# Editing a minibinder against a surface-adhesin protein E-like domain

The target is a surface-adhesin protein E-like domain-containing protein from Allocoleopsis franciscana.

Target sequence: MFFASLMTALPALAENWVLVTRDEQGTDYYIDTESVQGSNGTYLFWRMAVRAKPDEMGIVAEKTFVSMSCPLQGWRRKAVARFNAQSELVNREEFGENEPLQFFMDGTVGQRLWKFVCR

Starting binder: MKRFYLDFLNSTVYDDDDKEYTLKKVGGKVKLLDENDQPVPFDSSQFILANPEVLEAAGLDDHPNIEFEDDGISISNKNGKIRIWVEV

Every structure and effect described here comes from computer prediction, and none is measured.

## The paired strand and its neighbours

Binder F8 rests on target F103 and M105, R83 forms backbone hydrogen bonds with target L101 and F103, and I84 lies against target M105. What do F8K, R83K and I84V do together?

Prediction: Computed binding goes down sharply, and the mutant cannot be placed reliably. Trading an aromatic ring for a charge beside hydrophobic residues may be costly, but no edit is tested alone.

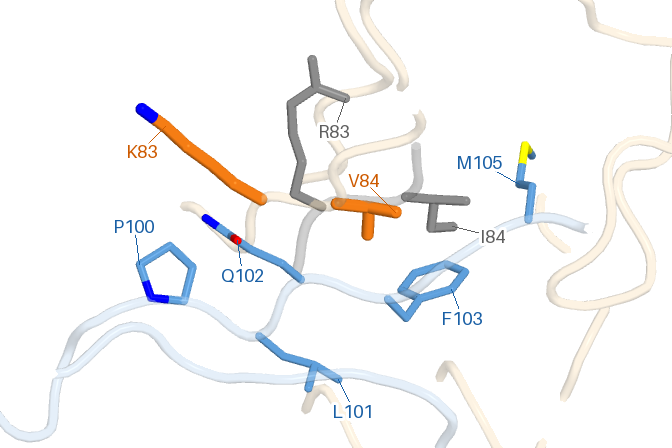
R83K and I84V near target L101, F103 and M105, with old side chains gray, new ones orange and target residues blue. Each close-up shows one of several predicted models, with close polar atoms joined by dashes; a bond that most other predictions lack is treated as absent in the text.

Binder S11 touches target M105 and D106, hydrogen bonding to D106, backbone included. How does S11M fare?

Prediction: Predicted affinity decreases greatly, leaving no trustworthy pose. Methionine is bulkier and lacks serine's hydroxyl, so it probably cannot reproduce this close polar fit.

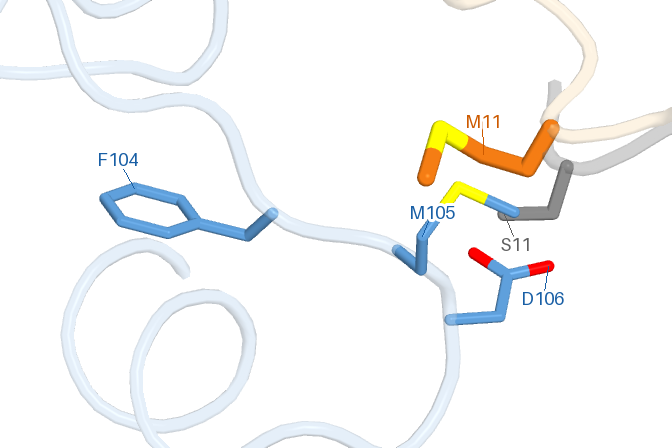
S11M beside target F104, M105 and D106.

## The helix and its surroundings

Binder A58, in the first helix, has no consistent target contact. What follows from A58Q?

Prediction: Predicted binding is improved, and this mutant becomes the running best. Q58 grazes target R76 and L101, while binder L9 gains contact with target F103 and binder W85 with target Q102. The longer polar side chain may bridge a gap that alanine cannot.

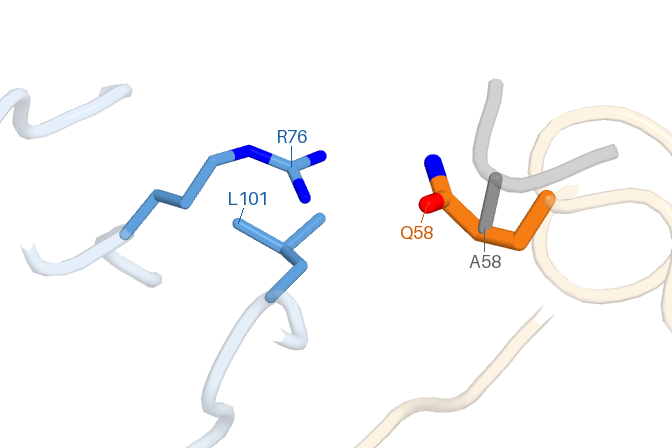
A58Q with target R76 and L101.

Binder V54 sits against target F103, Q58 brushes target R76 and L101, and I84 meets target M105. What happens with V54L, Q58S and I84G?

Prediction: The mutant badly underperforms in silico. Only glancing contacts remain at the edited positions, and binder L6, L9 and K81 lose contacts too. Glycine may loosen the strand, though the edits cannot be judged separately.

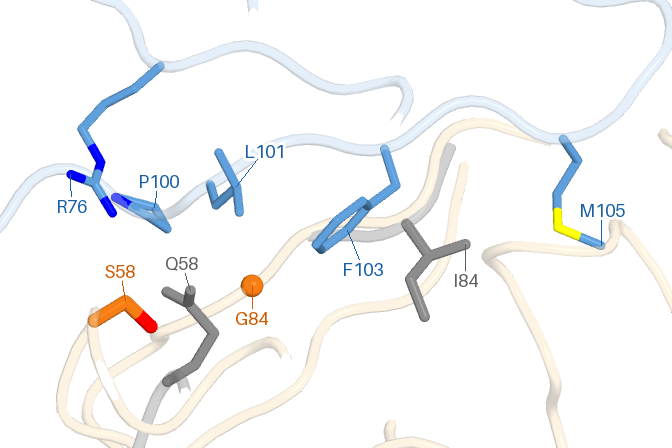
Q58S and I84G near target R76, L101, F103 and M105.

Binder A57 has no lasting contact with the target. Does A57L matter?

Prediction: Computed binding goes down steeply. L57 makes no lasting contact either, yet binder W85 loses its hydrogen bond to target Q102 and now meets target W75 and V109. The added bulk may disturb the binder's own packing.

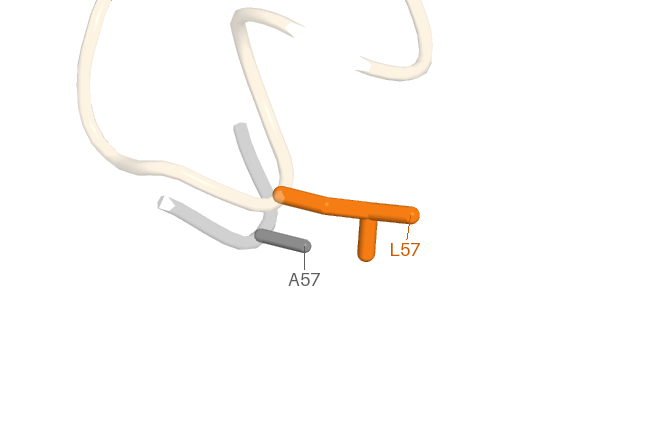
A57L, with no target residue close enough to draw.

## The loops and the strand register

Binder L9, in a loop, leans on target F103. What is the effect of L9I?

Prediction: Predicted binding is greatly reduced. I9 still reaches target F103 and binder E87 picks up target V109, but the hydrogen bond from binder W85 to target Q102 disappears. Branching next to the backbone may suit this loop poorly.

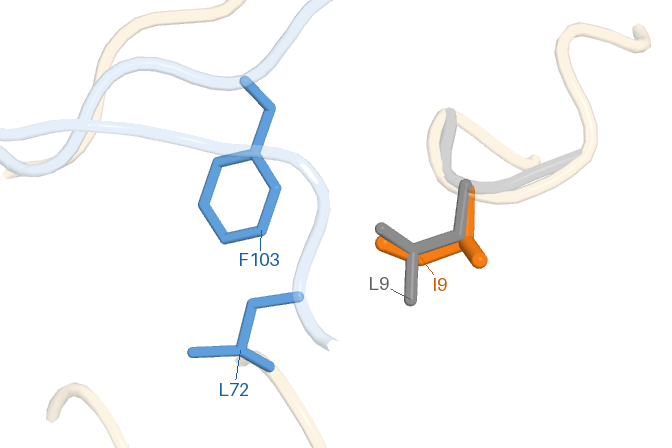
L9I with target L72 and F103.

Binder I82, in the loop before the paired strand, contacts target F103. How does I82E compare?

Prediction: It outperforms the running best in silico and replaces it. The pose shifts: E82 lies against target P100, binder I84 moves onto target F103, and binder W85 and E87 gain backbone hydrogen bonds to target L101 and F103, respectively. Binder L6, V54 and K81 lose contacts. Glutamate probably disfavors the hydrophobic site, encouraging the strand to slide by about two residues and pair over a longer stretch.

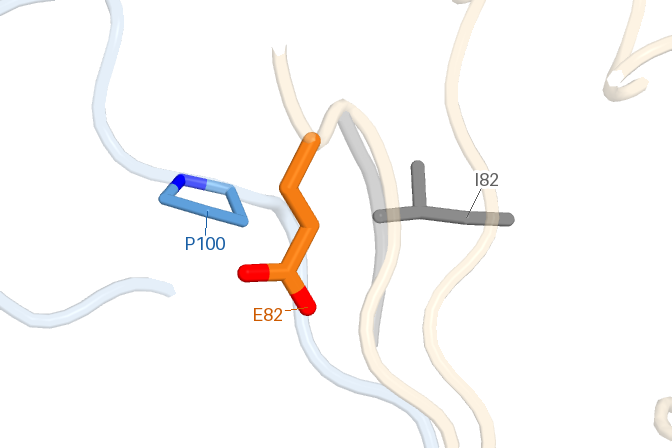
I82E beside target P100, with the old binder laid onto the new pose.

Binder E87 now pairs with the backbone of target F103 and M105, touches target F104 and T108, and hydrogen bonds to the backbone of target V109 and G110. What does E87I do?

Prediction: Predicted affinity decreases markedly. I87 keeps the strand pairing and touches target Q102 and F104, but loses target T108, V109 and G110. The carboxylate probably caps exposed backbone NH groups at the start of that target helix, which a hydrocarbon cannot do.

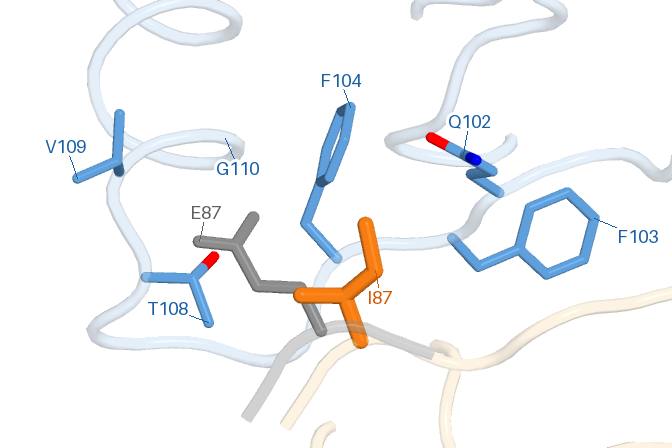
E87I among target Q102, F104, T108, V109 and G110.

Binder V30 lies in a strand with no regular target contact. What comes of V30I?

Prediction: Predicted binding is essentially unchanged, and the edit is not kept. I30 also stays off the interface, where the extra carbon seems tolerated.

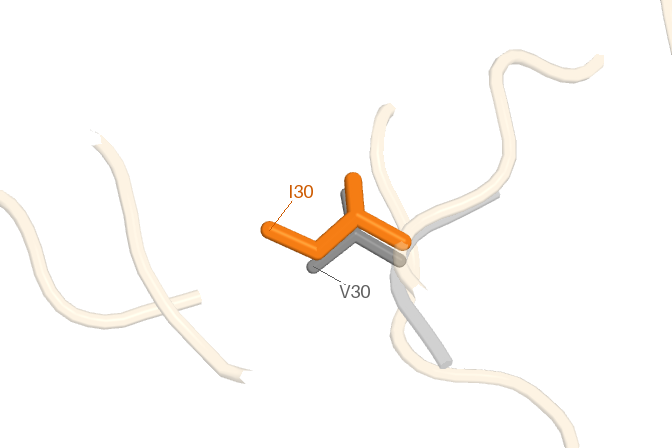
V30I, with no target residue near enough to show.

Binder F8 touches target F103, V86 touches target F103 and M105, and E87 pairs with the target strand and bonds to the helix after it. What about F8Y, V86Y and E87Y together?

Prediction: Computed binding goes down heavily, with no dependable pose. The tyrosines may crowd the interface, and the likely helix cap is gone, but their individual effects are unresolved.

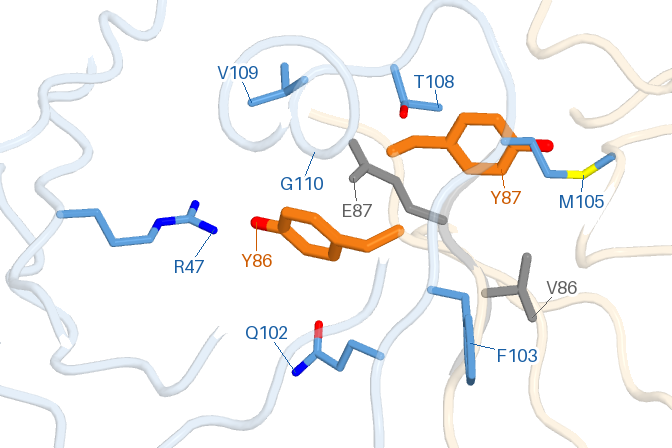
E87Y and V86Y laid onto the earlier design's pose, near target F103, M105, V109 and G110.

Binder L6 skims target M105, K25 skims target Q25, and E87 bonds to target V109 and G110 alongside its strand pairing. How do L6W, K25E and E87Y fare?

Prediction: This mutant underperforms by a wide margin in silico, and its placement is uncertain. Losing E87 is a plausible cause, given E87I, though the large tryptophan or the charge reversal could contribute.

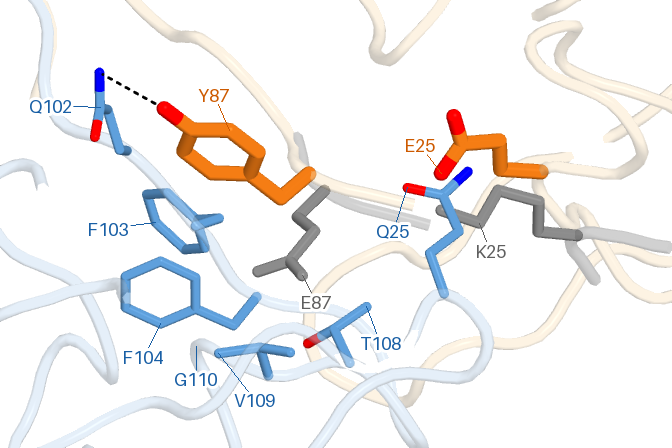
E87Y and K25E with target Q25, F104, V109 and G110.

## The rim and the F103 patch

Binder K25 only just reaches target Q25. What does K25R change?

Prediction: Computed binding holds about level, so the running best stays. R25 has no persistent contact, while binder V54 regains target F103. The charge is preserved, and the lost touch seems to matter little.

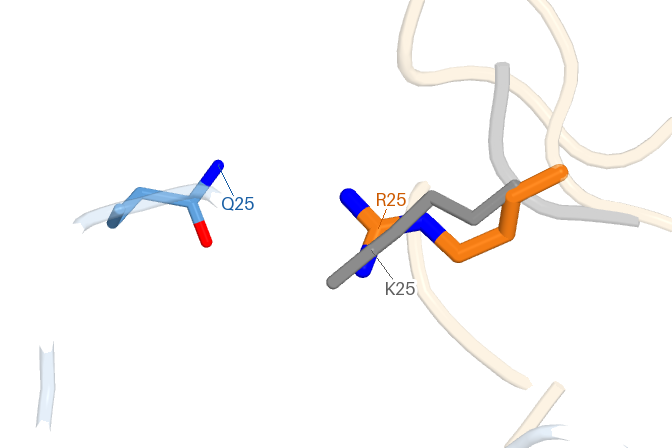
K25R near target Q25.

Binder V88, at the chain's end, lightly touches target M105 and T108. What is the result of V88F?

Prediction: Predicted binding is strongly reduced. F88 settles on target M105, but binder S11 loses its packing on target M105 and D106 and its hydrogen bond to the D106 backbone. Binder R83 also comes near the like-charged target R76. The ring may displace S11 from a more valuable contact.

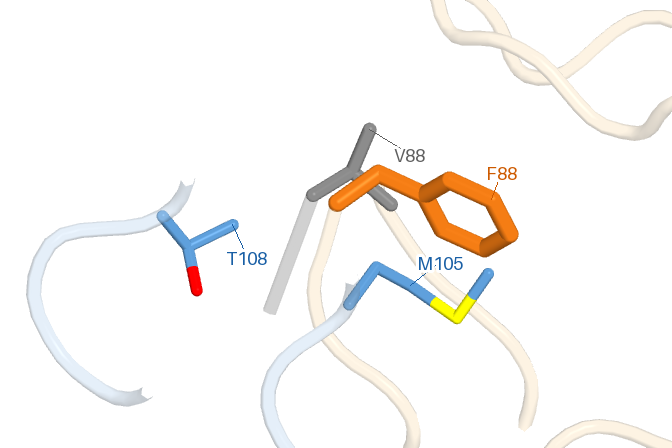
V88F with target M105 and T108.

Binder L9 rests on target F103, P39 has no stable target contact, and Q58 now lies against target L101. What do L9Q, P39E and Q58L bring?

Prediction: Predicted affinity decreases. Q9 exchanges target F103 for a hydrogen bond to the backbone of target L72, E39 stays clear, and L58 touches target L101 and F103. The new contacts may not repay the loss of L9, although no edit is isolated.

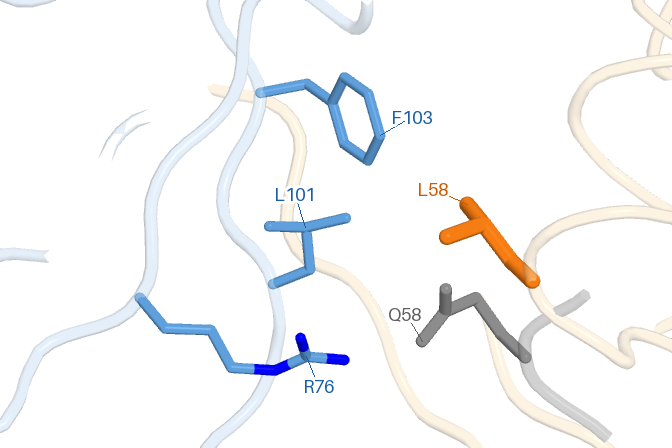
Q58L with target R76, L101 and F103.

With binder L9 still against target F103, how does L9P do?

Prediction: Computed binding goes down a long way. P9 touches target Q73 instead of F103, and proline restricts the backbone. Together with L9I, this suggests that the loop needs leucine's particular shape as well as its hydrophobicity.

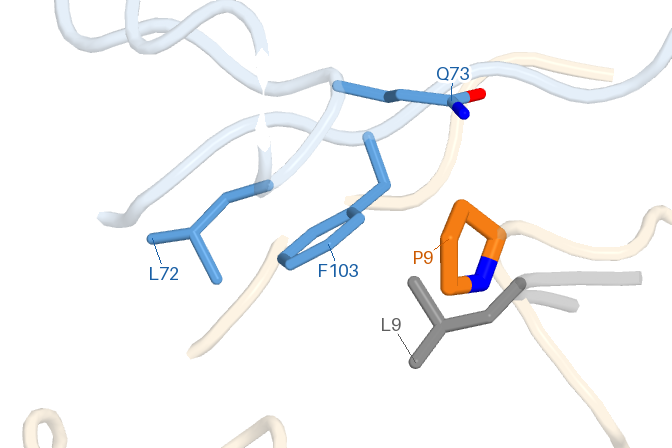
L9P near target L72, Q73 and F103.

Binder L49 and H63 make no sustained target contact, and R83 pairs with the backbone of target L101. What happens with L49I, H63R and R83L?

Prediction: Predicted affinity increases, and all three edits enter the running best. I49 and R63 remain off the interface, and L83 keeps the backbone bond. Binder L6 and V54 regain target M105 and F103, respectively, and binder K81 hydrogen bonds to target N98. Removing a positive charge in the vicinity of target R76 might help, but credit cannot go to any one edit.

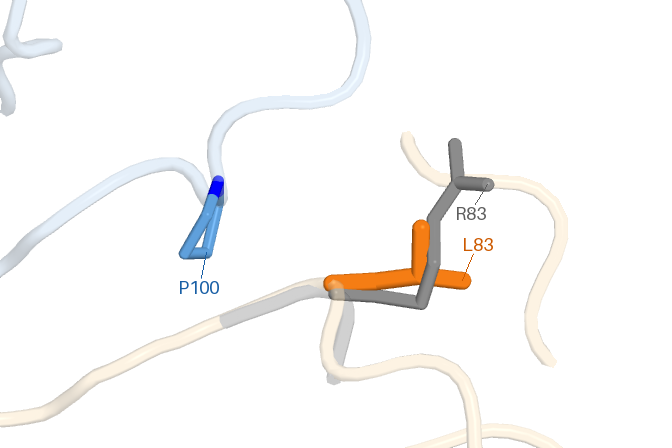
R83L beside target P100.

Binder F8 lies against target F103. What does F8Y do alone?

Prediction: The mutant underperforms severely in silico. Y8 still meets target F103, so the contacts do not explain the drop. The hydroxyl may be hard to accommodate in hydrophobic surroundings.

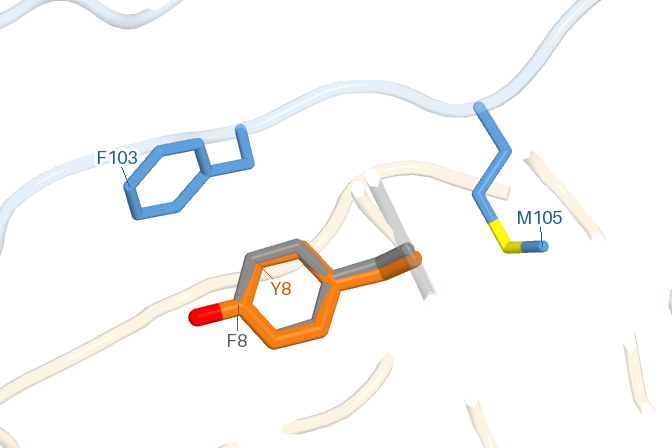
F8Y with target F103 and M105.

Binder K25 still grazes target Q25. How does K25R fare in the present running best?

Prediction: Predicted binding is about unchanged, and lysine stays. R25 again forms no steady contact, suggesting that either positive side chain serves here.

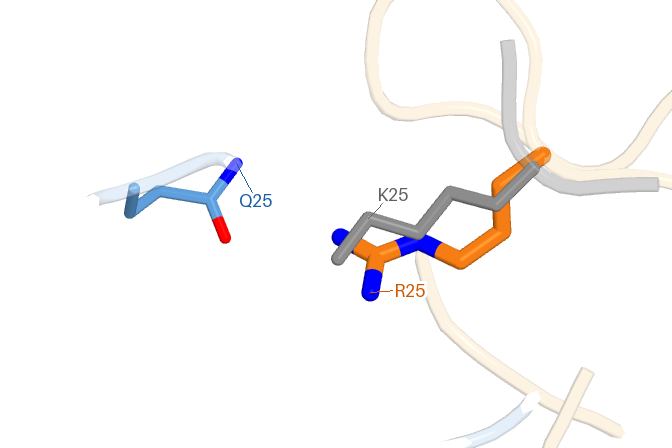
K25R beside target Q25.

Binder E87 retains its strand pairing, its contacts with target F104 and T108, and its bonds to target V109 and G110. What follows from E87A?

Prediction: Predicted binding is reduced, though less drastically than with E87I earlier. A87 keeps the pairing and target F104 but loses target T108, V109 and G110. Both edits point to the carboxylate as a useful helix cap.

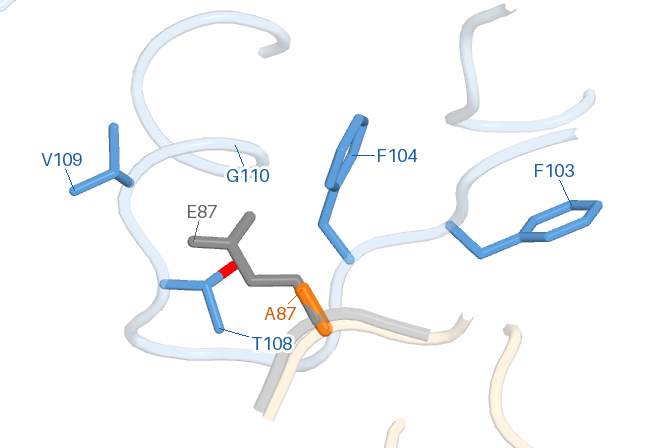
E87A with target F104, T108, V109 and G110.

## The whole interface

The best design carries A58Q, I82E, L49I, H63R and R83L. It far outperforms the starting binder in silico, and its interface is predicted with confidence.

Final binder: MKRFYLDFLNSTVYDDDDKEYTLKKVGGKVKLLDENDQPVPFDSSQFIIANPEVLEAQGLDDRPNIEFEDDGISISNKNGKELIWVEV

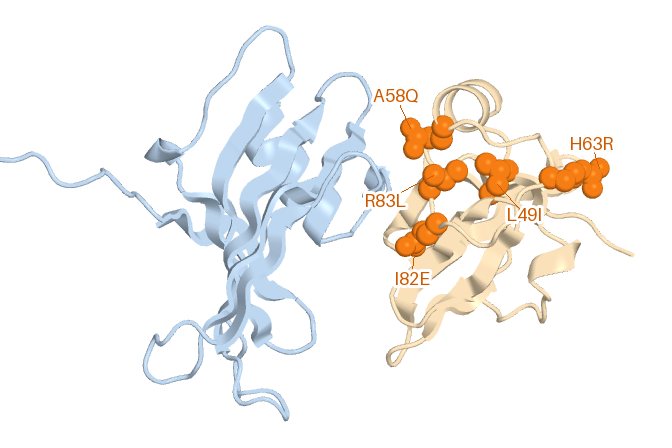
The final complex, with the target pale blue, the binder pale orange and side chains that differ from the start as orange spheres.

The predictions favor a binder strand that pairs with the backbone of target L101, F103 and M105, here through L83, W85 and E87. Hydrophobic side chains cover the exposed target residues: binder F8, L9, V54 and I84 on F103, and binder L6, L23 and V86 on M105. Shape matters, with phenylalanine preferred at binder position 8 and leucine at 9.

Around this patch, the predictions favor polar binder residues: a small hydrogen-bonding serine at 11 for target D106, glutamine at 58 for target R76 and L101, glutamate at 82 beside target P100, and glutamate at 87 for the backbone of target V109 and G110. They disfavor added bulk at binder positions 11, 57 and 88, a hydroxyl on F8, isoleucine or proline at 9, and loss of the E87 carboxylate.